A tyrosine on one strand of the target, next to a loop bearing a lysine and a serine, is the landmark of this binding site. The target is a T9SS type A sorting domain-containing protein from Salegentibacter sp. BLCTC, and the binder is a nanobody.

Target sequence, possibly a single domain: KSSLNVSLAPNPVNSGGTMELLTDFPEEELETMHLSIHNLNGGLIQQMKSNSKSTNITLPYNLEIGVYILKIETKSIYKSLKFIVK

Starting nanobody: QVQLVESGGGLVQPGGSLRLSCAASGSISRFWVMGWYRQAPGEQRESVASMFSLGWIDYADSVKGRFTISRDNAKNTVALQMNSLKPEDTAVYYCHAGSREDEDGRLYWGQGTQVTVSS

In silico complex, binder last:
Amino acid sequence: KSSLNVSLAPNPVNSGGTMELLTDFPEEELETMHLSIHNLNGGLIQQMKSNSKSTNITLPYNLEIGVYILKIETKSIYKSLKFIVK
Amino acid sequence: QVQLVESGGGLVQPGGSLRLSCAASGSISRFWVMGWYRQAPGEQRESVASMFSLGWIDYADSVKGRFTISRDNAKNTVALQMNSLKPEDTAVYYCHAGSREDEDGRLYWGQGTQVTVSS
């Protein structure tokens, strides 16, 4: 019944920098975990698959400074996290 | 509030085909996932096919090559085409969907439709 937890660090992060996504999701959910990053207009910046509780996410160089959204999707779990590119 | 209504279940001989359909109330554009689960008597409910909003599709190994999931955004439906059916496919099939609500999602389930493959 407990809420599933995610964390993303560092935040803020530099353009071209690497963030670590940590989750406490069950392993069966990790098998289908899809990640995507969007700007505030909904434009897709990048996407990737992961099957691990810890995922390194490296951003493209030359991203504009601002707020971005990380979306995390599995068969049963949806999470949306804001982060800042400085 | 989302409601899901399945249709298309029934009795079929081995080797036959069925097409299940699931109608959703409202637009399916908010769903991050739609798909089908099944449950046979005495068994745990298992995922059969899942379609994600960015186009990813996952199938259970036991149905790959025989079942195809598809969606029709204009009709707000998702369908499961089931070919080459086997007695082991006998189960209640449930439509499910995950709707993006705020920063977290919410899961919805249909009431189920029976598929029986027998001879």

All structures and binding effects here are computed rather than measured. Numbering runs sequentially along each chain, with no antibody scheme. Each step edits the parent, the best design so far, within its binding loops (CDRs).

## Step 1

What follows from changing Phe52 to Tyr and Asp58 to Leu in CDR2?

Prediction: The variant ranks worse. Phe52 rests against target His34, Glu73, Thr74 and Lys75, but the edited binder docks differently, with Tyr52 against target Thr23 and Asp24 and Leu58 grazing target Leu22. The parent stays.

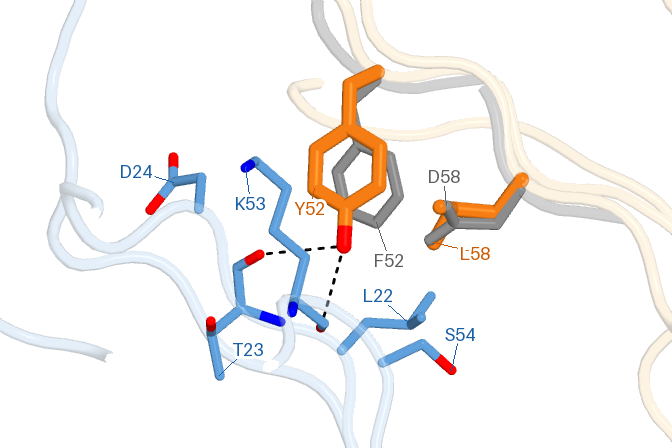
Phe52 to Tyr and Asp58 to Leu near target Leu22, Thr23 and Asp24, with the old binder overlaid on the new pose (old side chains gray, new orange, target blue). Here and below, any dashes link polar atoms that lie close in one sampled model; only those that persist from model to model count as bonds in the text.

## Step 2

How does CDR3 take Asp104 to Lys with Leu107 to Gln?

Prediction: The rank is about level, so the parent stands. Lys104 gives up a salt bridge to target Lys79, and binder Glu103 loses its backbone hydrogen bond to target Ser80, suggesting neither is essential. Gln107 keeps leucine's contact with target Ser76.

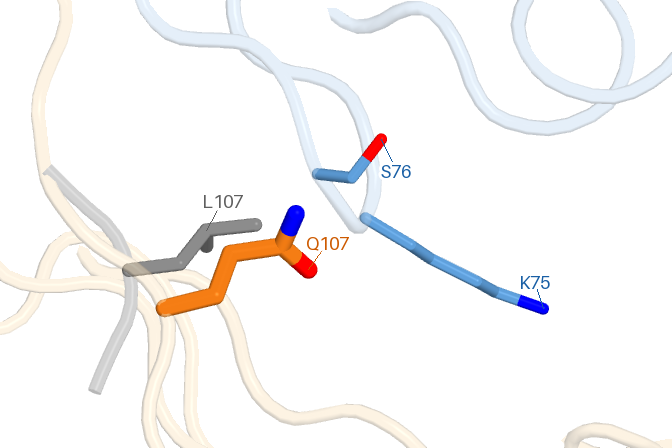
Leu107 to Gln beside target Lys75 and Ser76.

## Step 3

What about Phe52 to Trp with Leu107 to Ala?

Prediction: This is computed to be unfavorable and is dropped. No reliable pose emerges. Tryptophan may crowd the space by target His34, or alanine may fall short of target Ser76.

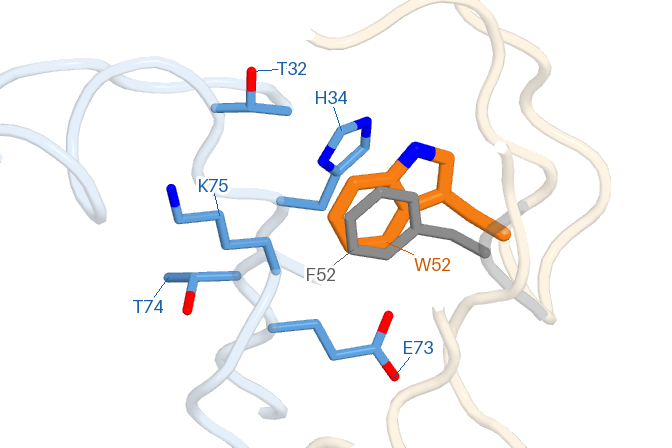
Phe52 to Trp among target His34, Glu73 and Lys75.

## Step 4

How does Ser53 to Arg in CDR2 fare?

Prediction: It ranks about the same and is not adopted. Serine only brushes target Glu73, while arginine brings its positive charge near target Lys71, apparently at little net cost.

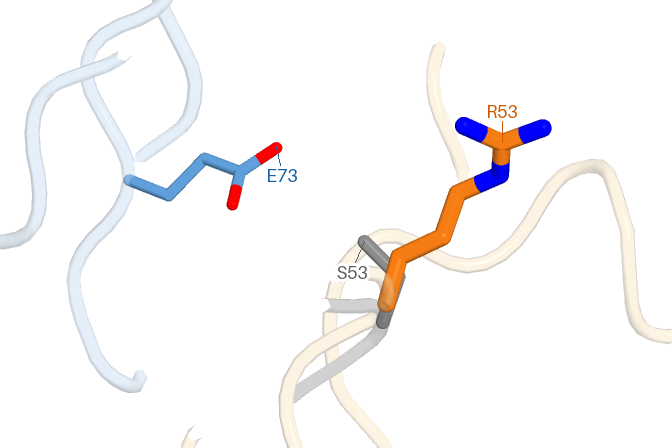
Ser53 to Arg beside target Glu73.

## Step 5

What comes of Glu103 to Met and Leu107 to Asp in CDR3?

Prediction: A large predicted loss leaves the parent in place. The originals contact target Ser80 and Tyr78's neighbor Ser76, respectively, but the variant cannot be placed confidently, so the cause is unresolved.

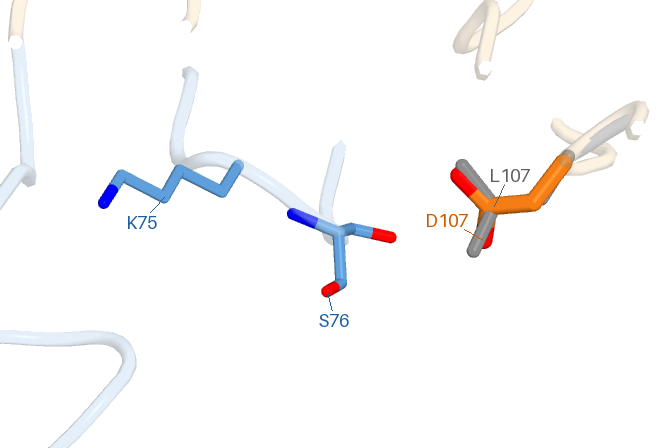
Leu107 to Asp, overlaid on the earlier pose, near target Lys75 and Ser76.

## Step 6

What does Phe52 to Tyr do alone?

Prediction: The rank hardly moves, and Phe52 stays. Tyrosine preserves most of the ring's packing and hydrogen-bonds to the backbone of target Lys75. This implicates Leu58, alone or with Tyr52, in step 1.

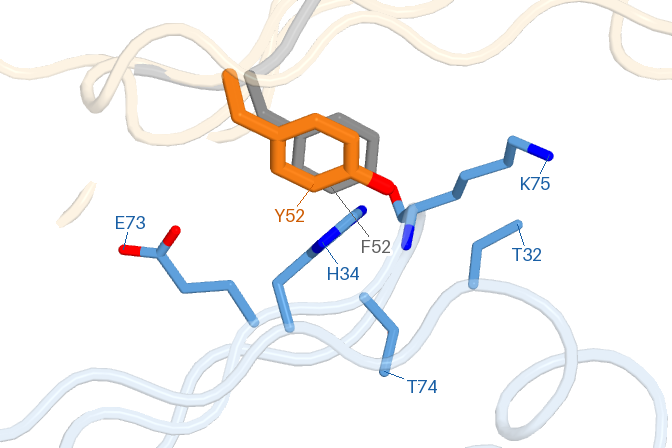
Phe52 to Tyr among target His34, Glu73, Thr74 and Lys75.

## Step 7

Where do Trp32 to Glu in CDR1 and Leu107 to Glu leave the design?

Prediction: It ranks far lower and is discarded. Trp32 lies against target Glu73, Ser76, Ile77 and Tyr78 and hydrogen-bonds to the Thr74 backbone. Glutamate probably cannot replace that broad ring, though the pose is uncertain and Glu107 may contribute.

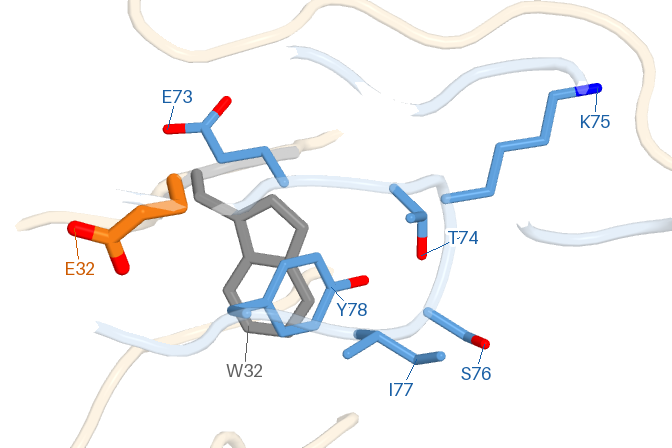
Trp32 to Glu beside target Glu73 through Tyr78.

## Step 8

What if Trp32 to His joins Trp56 to Thr and Asp58 to Ile in CDR2?

Prediction: The trio is predicted to weaken binding greatly and is dropped. Two large rings shrink, including Trp56, which covers target His34 and Lys49. Lost packing is plausible, but there is no dependable pose to check.

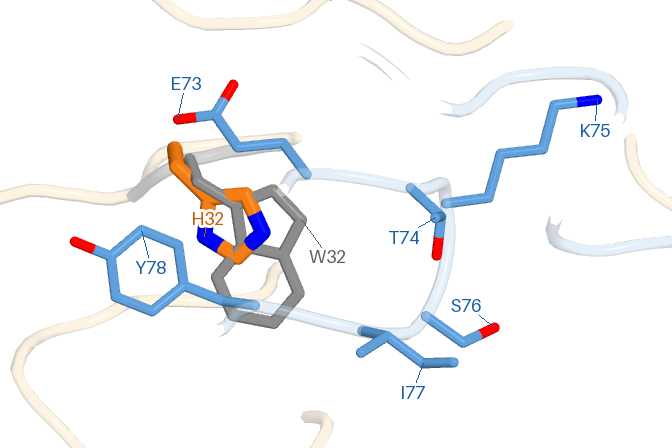
Trp32 to His, overlaid on the earlier pose, near target Glu73 through Tyr78.

## Step 9

How does Asp104 to Phe fare?

Prediction: It ranks better and becomes the parent. The salt bridge to target Lys79 gives way to packing against target Leu4, Val6, Ile77 and Lys79, plus a backbone hydrogen bond to Tyr78. This largely nonpolar patch seems to suit a ring. Binder Glu103 takes over the salt bridge, and binder Ser53 gains a hydrogen bond to target Glu73.

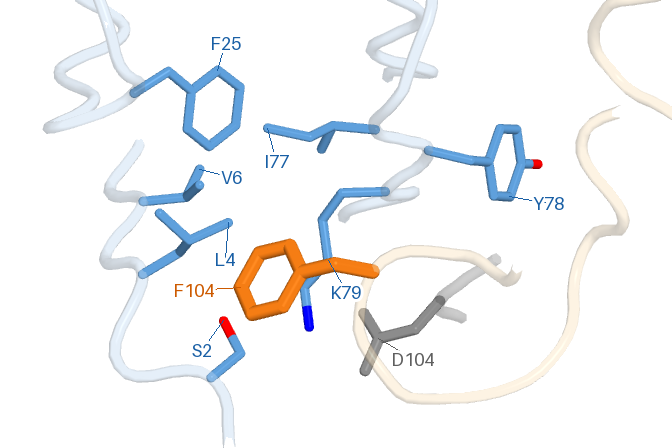
Asp104 to Phe among target Leu4, Val6, Ile77 and Lys79.

## Step 10

What follows from Asp58 to Glu with Arg100 to Thr in CDR3?

Prediction: The pair ranks higher, and both edits carry forward. Glu58 keeps the hydrogen bond to target His34 and adds a salt bridge to target Lys49, probably through its longer reach. Thr100, like arginine, touches target Tyr78. Neither edit is isolated.

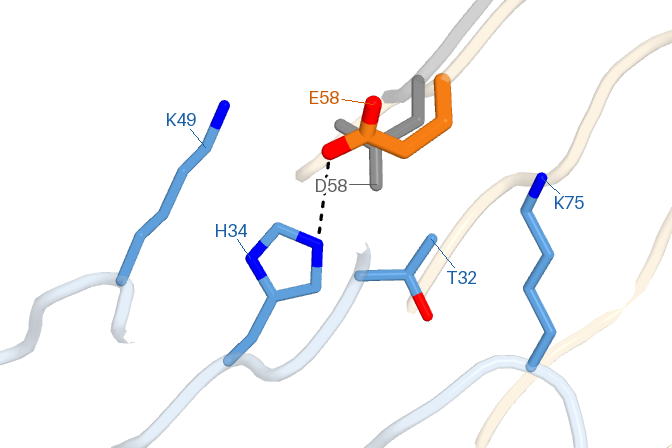
Asp58 to Glu near target Thr32, His34 and Lys49.

## Step 11

What about Phe52 to Val, Thr100 to Leu and Leu107 to Phe?

Prediction: They rank far worse, so the parent holds. Valine may leave a gap where Phe52 meets target His34 and Lys75, but without a trustworthy pose any of the three could be responsible.

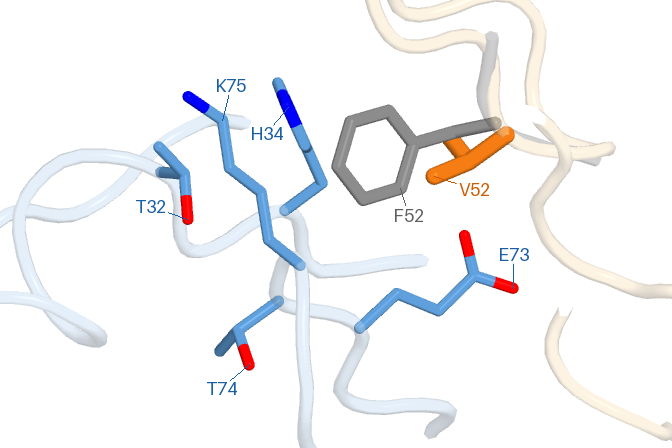
Phe52 to Val, overlaid on the earlier pose, near target His34 and Lys75.

## Step 12

How do Trp56 to Gln and Leu107 to Gln combine?

Prediction: They are computed to be strongly unfavorable and are not kept. The docking is uncertain. Since Gln107 is tolerated in step 2, suspicion falls on losing tryptophan's cover of target His34, Gln47 and Lys49 in this parent.

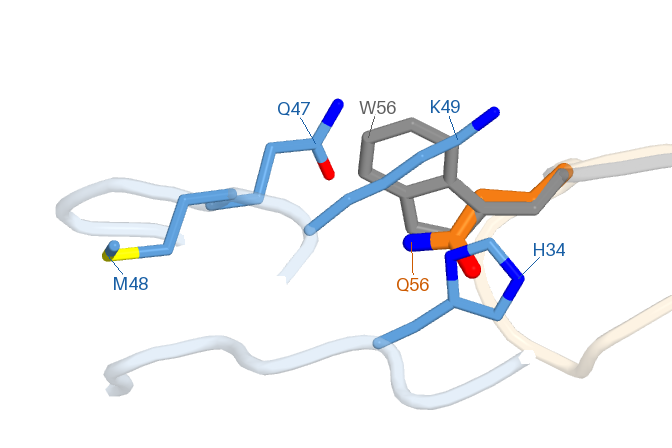
Trp56 to Gln, overlaid on the earlier pose, near target His34, Gln47 and Lys49.

## Step 13

What does Leu54 to Gly in CDR2 do?

Prediction: It ranks lower, and leucine stays. Leu54 leans on target His38, whereas glycine only skims target Gln47 and Glu73. Removing the side chain likely costs packing and may loosen the loop.

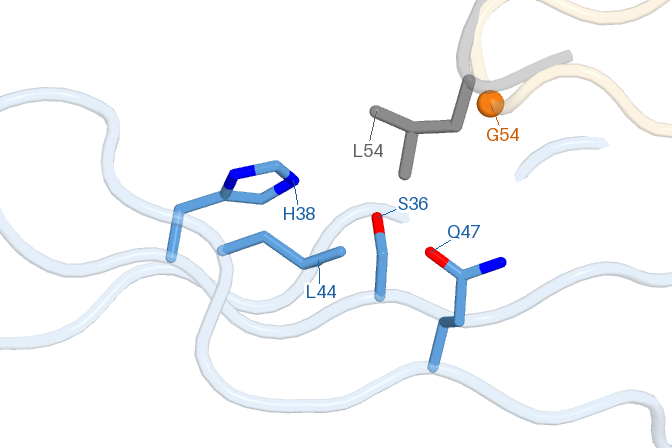
Leu54 to Gly near target His38, Leu44 and Gln47.

## Step 14

What comes of Ser53 to Asp with Leu107 to Tyr?

Prediction: The predicted loss is large, and the parent remains. Ser53 hydrogen-bonds to target Glu73, which could repel aspartate, while tyrosine may crowd target Ser76. With no reliable pose, both explanations are tentative.

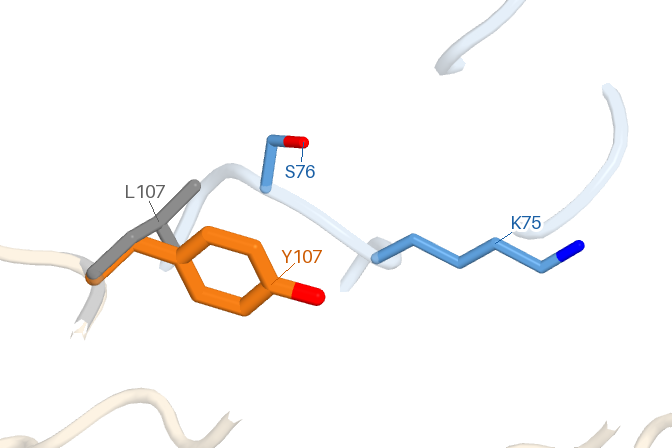
Leu107 to Tyr, overlaid on the earlier pose, near target Lys75 and Ser76.

## Step 15

How does CDR3 take Phe104 to Met with Gly105 to Asn?

Prediction: Binding is predicted to weaken, so neither is kept. Met104 makes no lasting contact in place of the ring's packing, and binder Glu103 loses its salt bridge to target Lys79. Asn105 settles against target Tyr78, apparently without compensating.

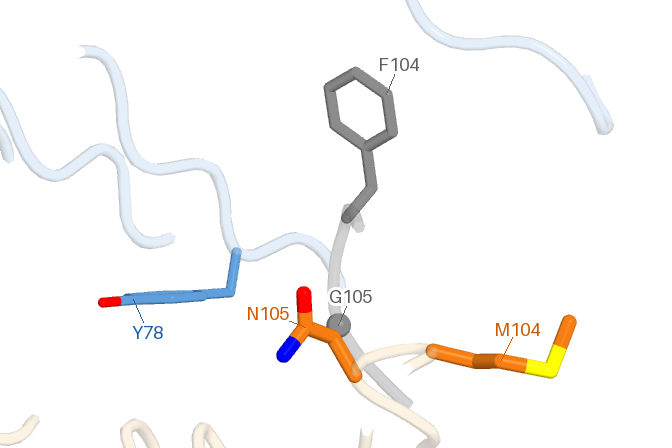
Phe104 to Met and Gly105 to Asn near target Tyr78, with the old binder overlaid on the new pose.

## Step 16

What about Phe52 to Glu, Ser53 to Arg and Glu103 to Trp?

Prediction: The variant ranks far lower and is set aside. It swaps a ring for an acid beside target Glu73 and removes the partner of target Lys79. Either could matter, but the pose is too uncertain to tell.

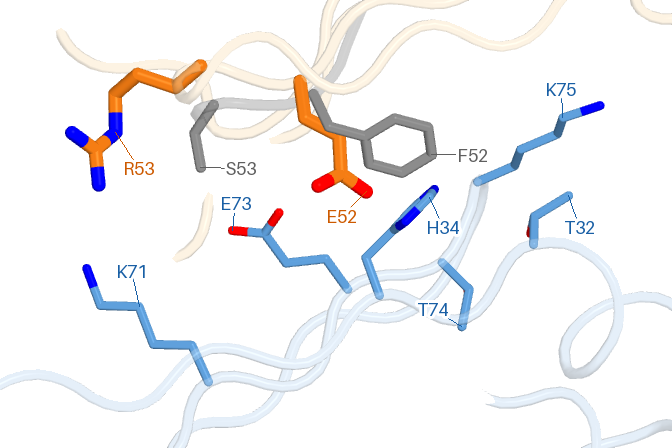
Phe52 to Glu and Ser53 to Arg, overlaid on the earlier pose, near target His34, Lys71 and Glu73.

## Step 17

What if Val33 to Ile in CDR1 accompanies Trp56 to Gln and Leu107 to Gln?

Prediction: A predicted gain makes this the parent. Ile33 packs against target Lys75, which valine scarcely reaches. Gln56 retains contact with target His34, and Gln107 with target Ser76. Binder Ser53 adds a backbone hydrogen bond to target Glu73, and binder Leu54 meets target Leu44 and Gln47. Only Ile33 differs from step 12, so one extra carbon appears to rescue this combination, and Trp56 is not indispensable.

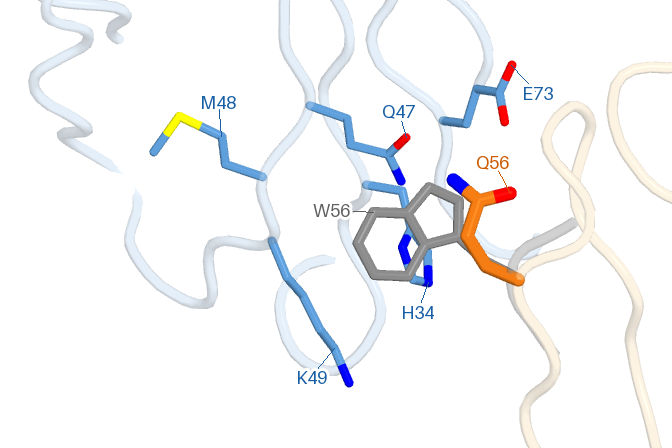
Trp56 to Gln near target His34, Gln47 and Lys49.

## Step 18

What follows from Gln56 to Trp, Glu58 to Asp and Phe104 to Asp?

Prediction: These reversions rank far worse and are dropped. Trp56 still touches target His34, but Asp58 lacks the bridge to target Lys49. Asp104 pairs with target Lys79 while abandoning Leu4 and Ile77, and binder Ser53 loses its bonds to target Glu73. The losses may add up.

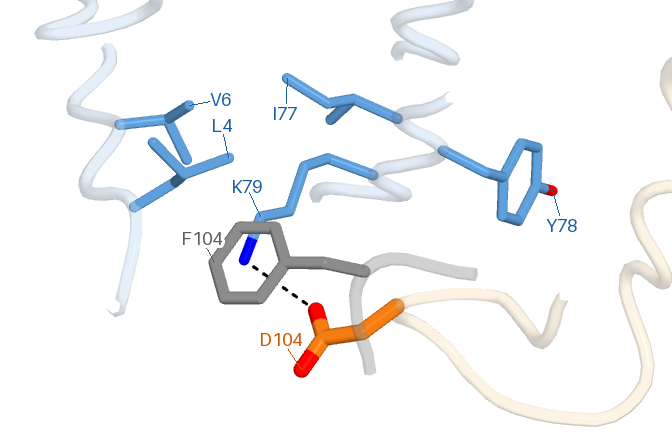
Phe104 to Asp among target Leu4, Val6, Ile77 and Lys79.

## What the target wants

The best design comes from step 17 and ranks far above the start, with a confidently predicted interface. It carries Ile33, Gln56, Glu58, Thr100, Phe104 and Gln107.

Final nanobody: QVQLVESGGGLVQPGGSLRLSCAASGSISRFWIMGWYRQAPGEQRESVASMFSLGQIEYADSVKGRFTISRDNAKNTVALQMNSLKPEDTAVYYCHAGSTEDEFGRQYWGQGTQVTVSS

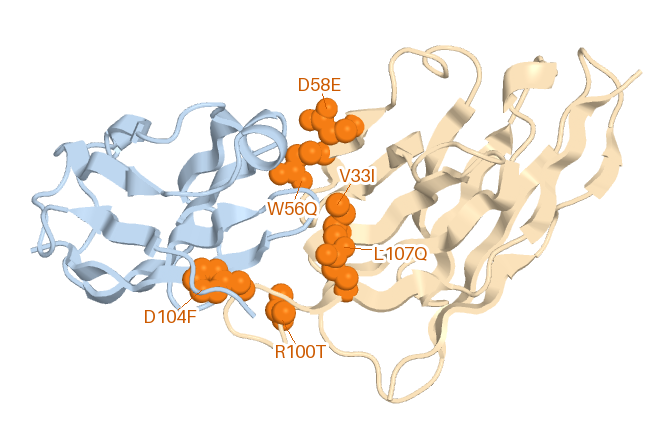
The final complex, with the target pale blue, the binder pale orange and side chains that differ from the start as orange spheres.

The predictions favor three aromatic anchors on the binder: Trp32 against target Ser76 through Tyr78, Phe or Tyr at 52 by target His34 and Lys75, and Phe104 on target Leu4 and Ile77. Around them, they favor aliphatic packing from Ile33 and Leu54, a hydrogen bond from Ser53 to target Glu73, and glutamates at 58 and 103 facing target Lys49 and Lys79. Glutamine is tolerated at binder position 107, and at 56 when Ile33 is present.

The predictions disfavor stripping the side chain from binder position 54. They also count against replacing the anchor rings with smaller or charged groups, and against acids or aromatics at 107, although those warnings rest mostly on combined edits.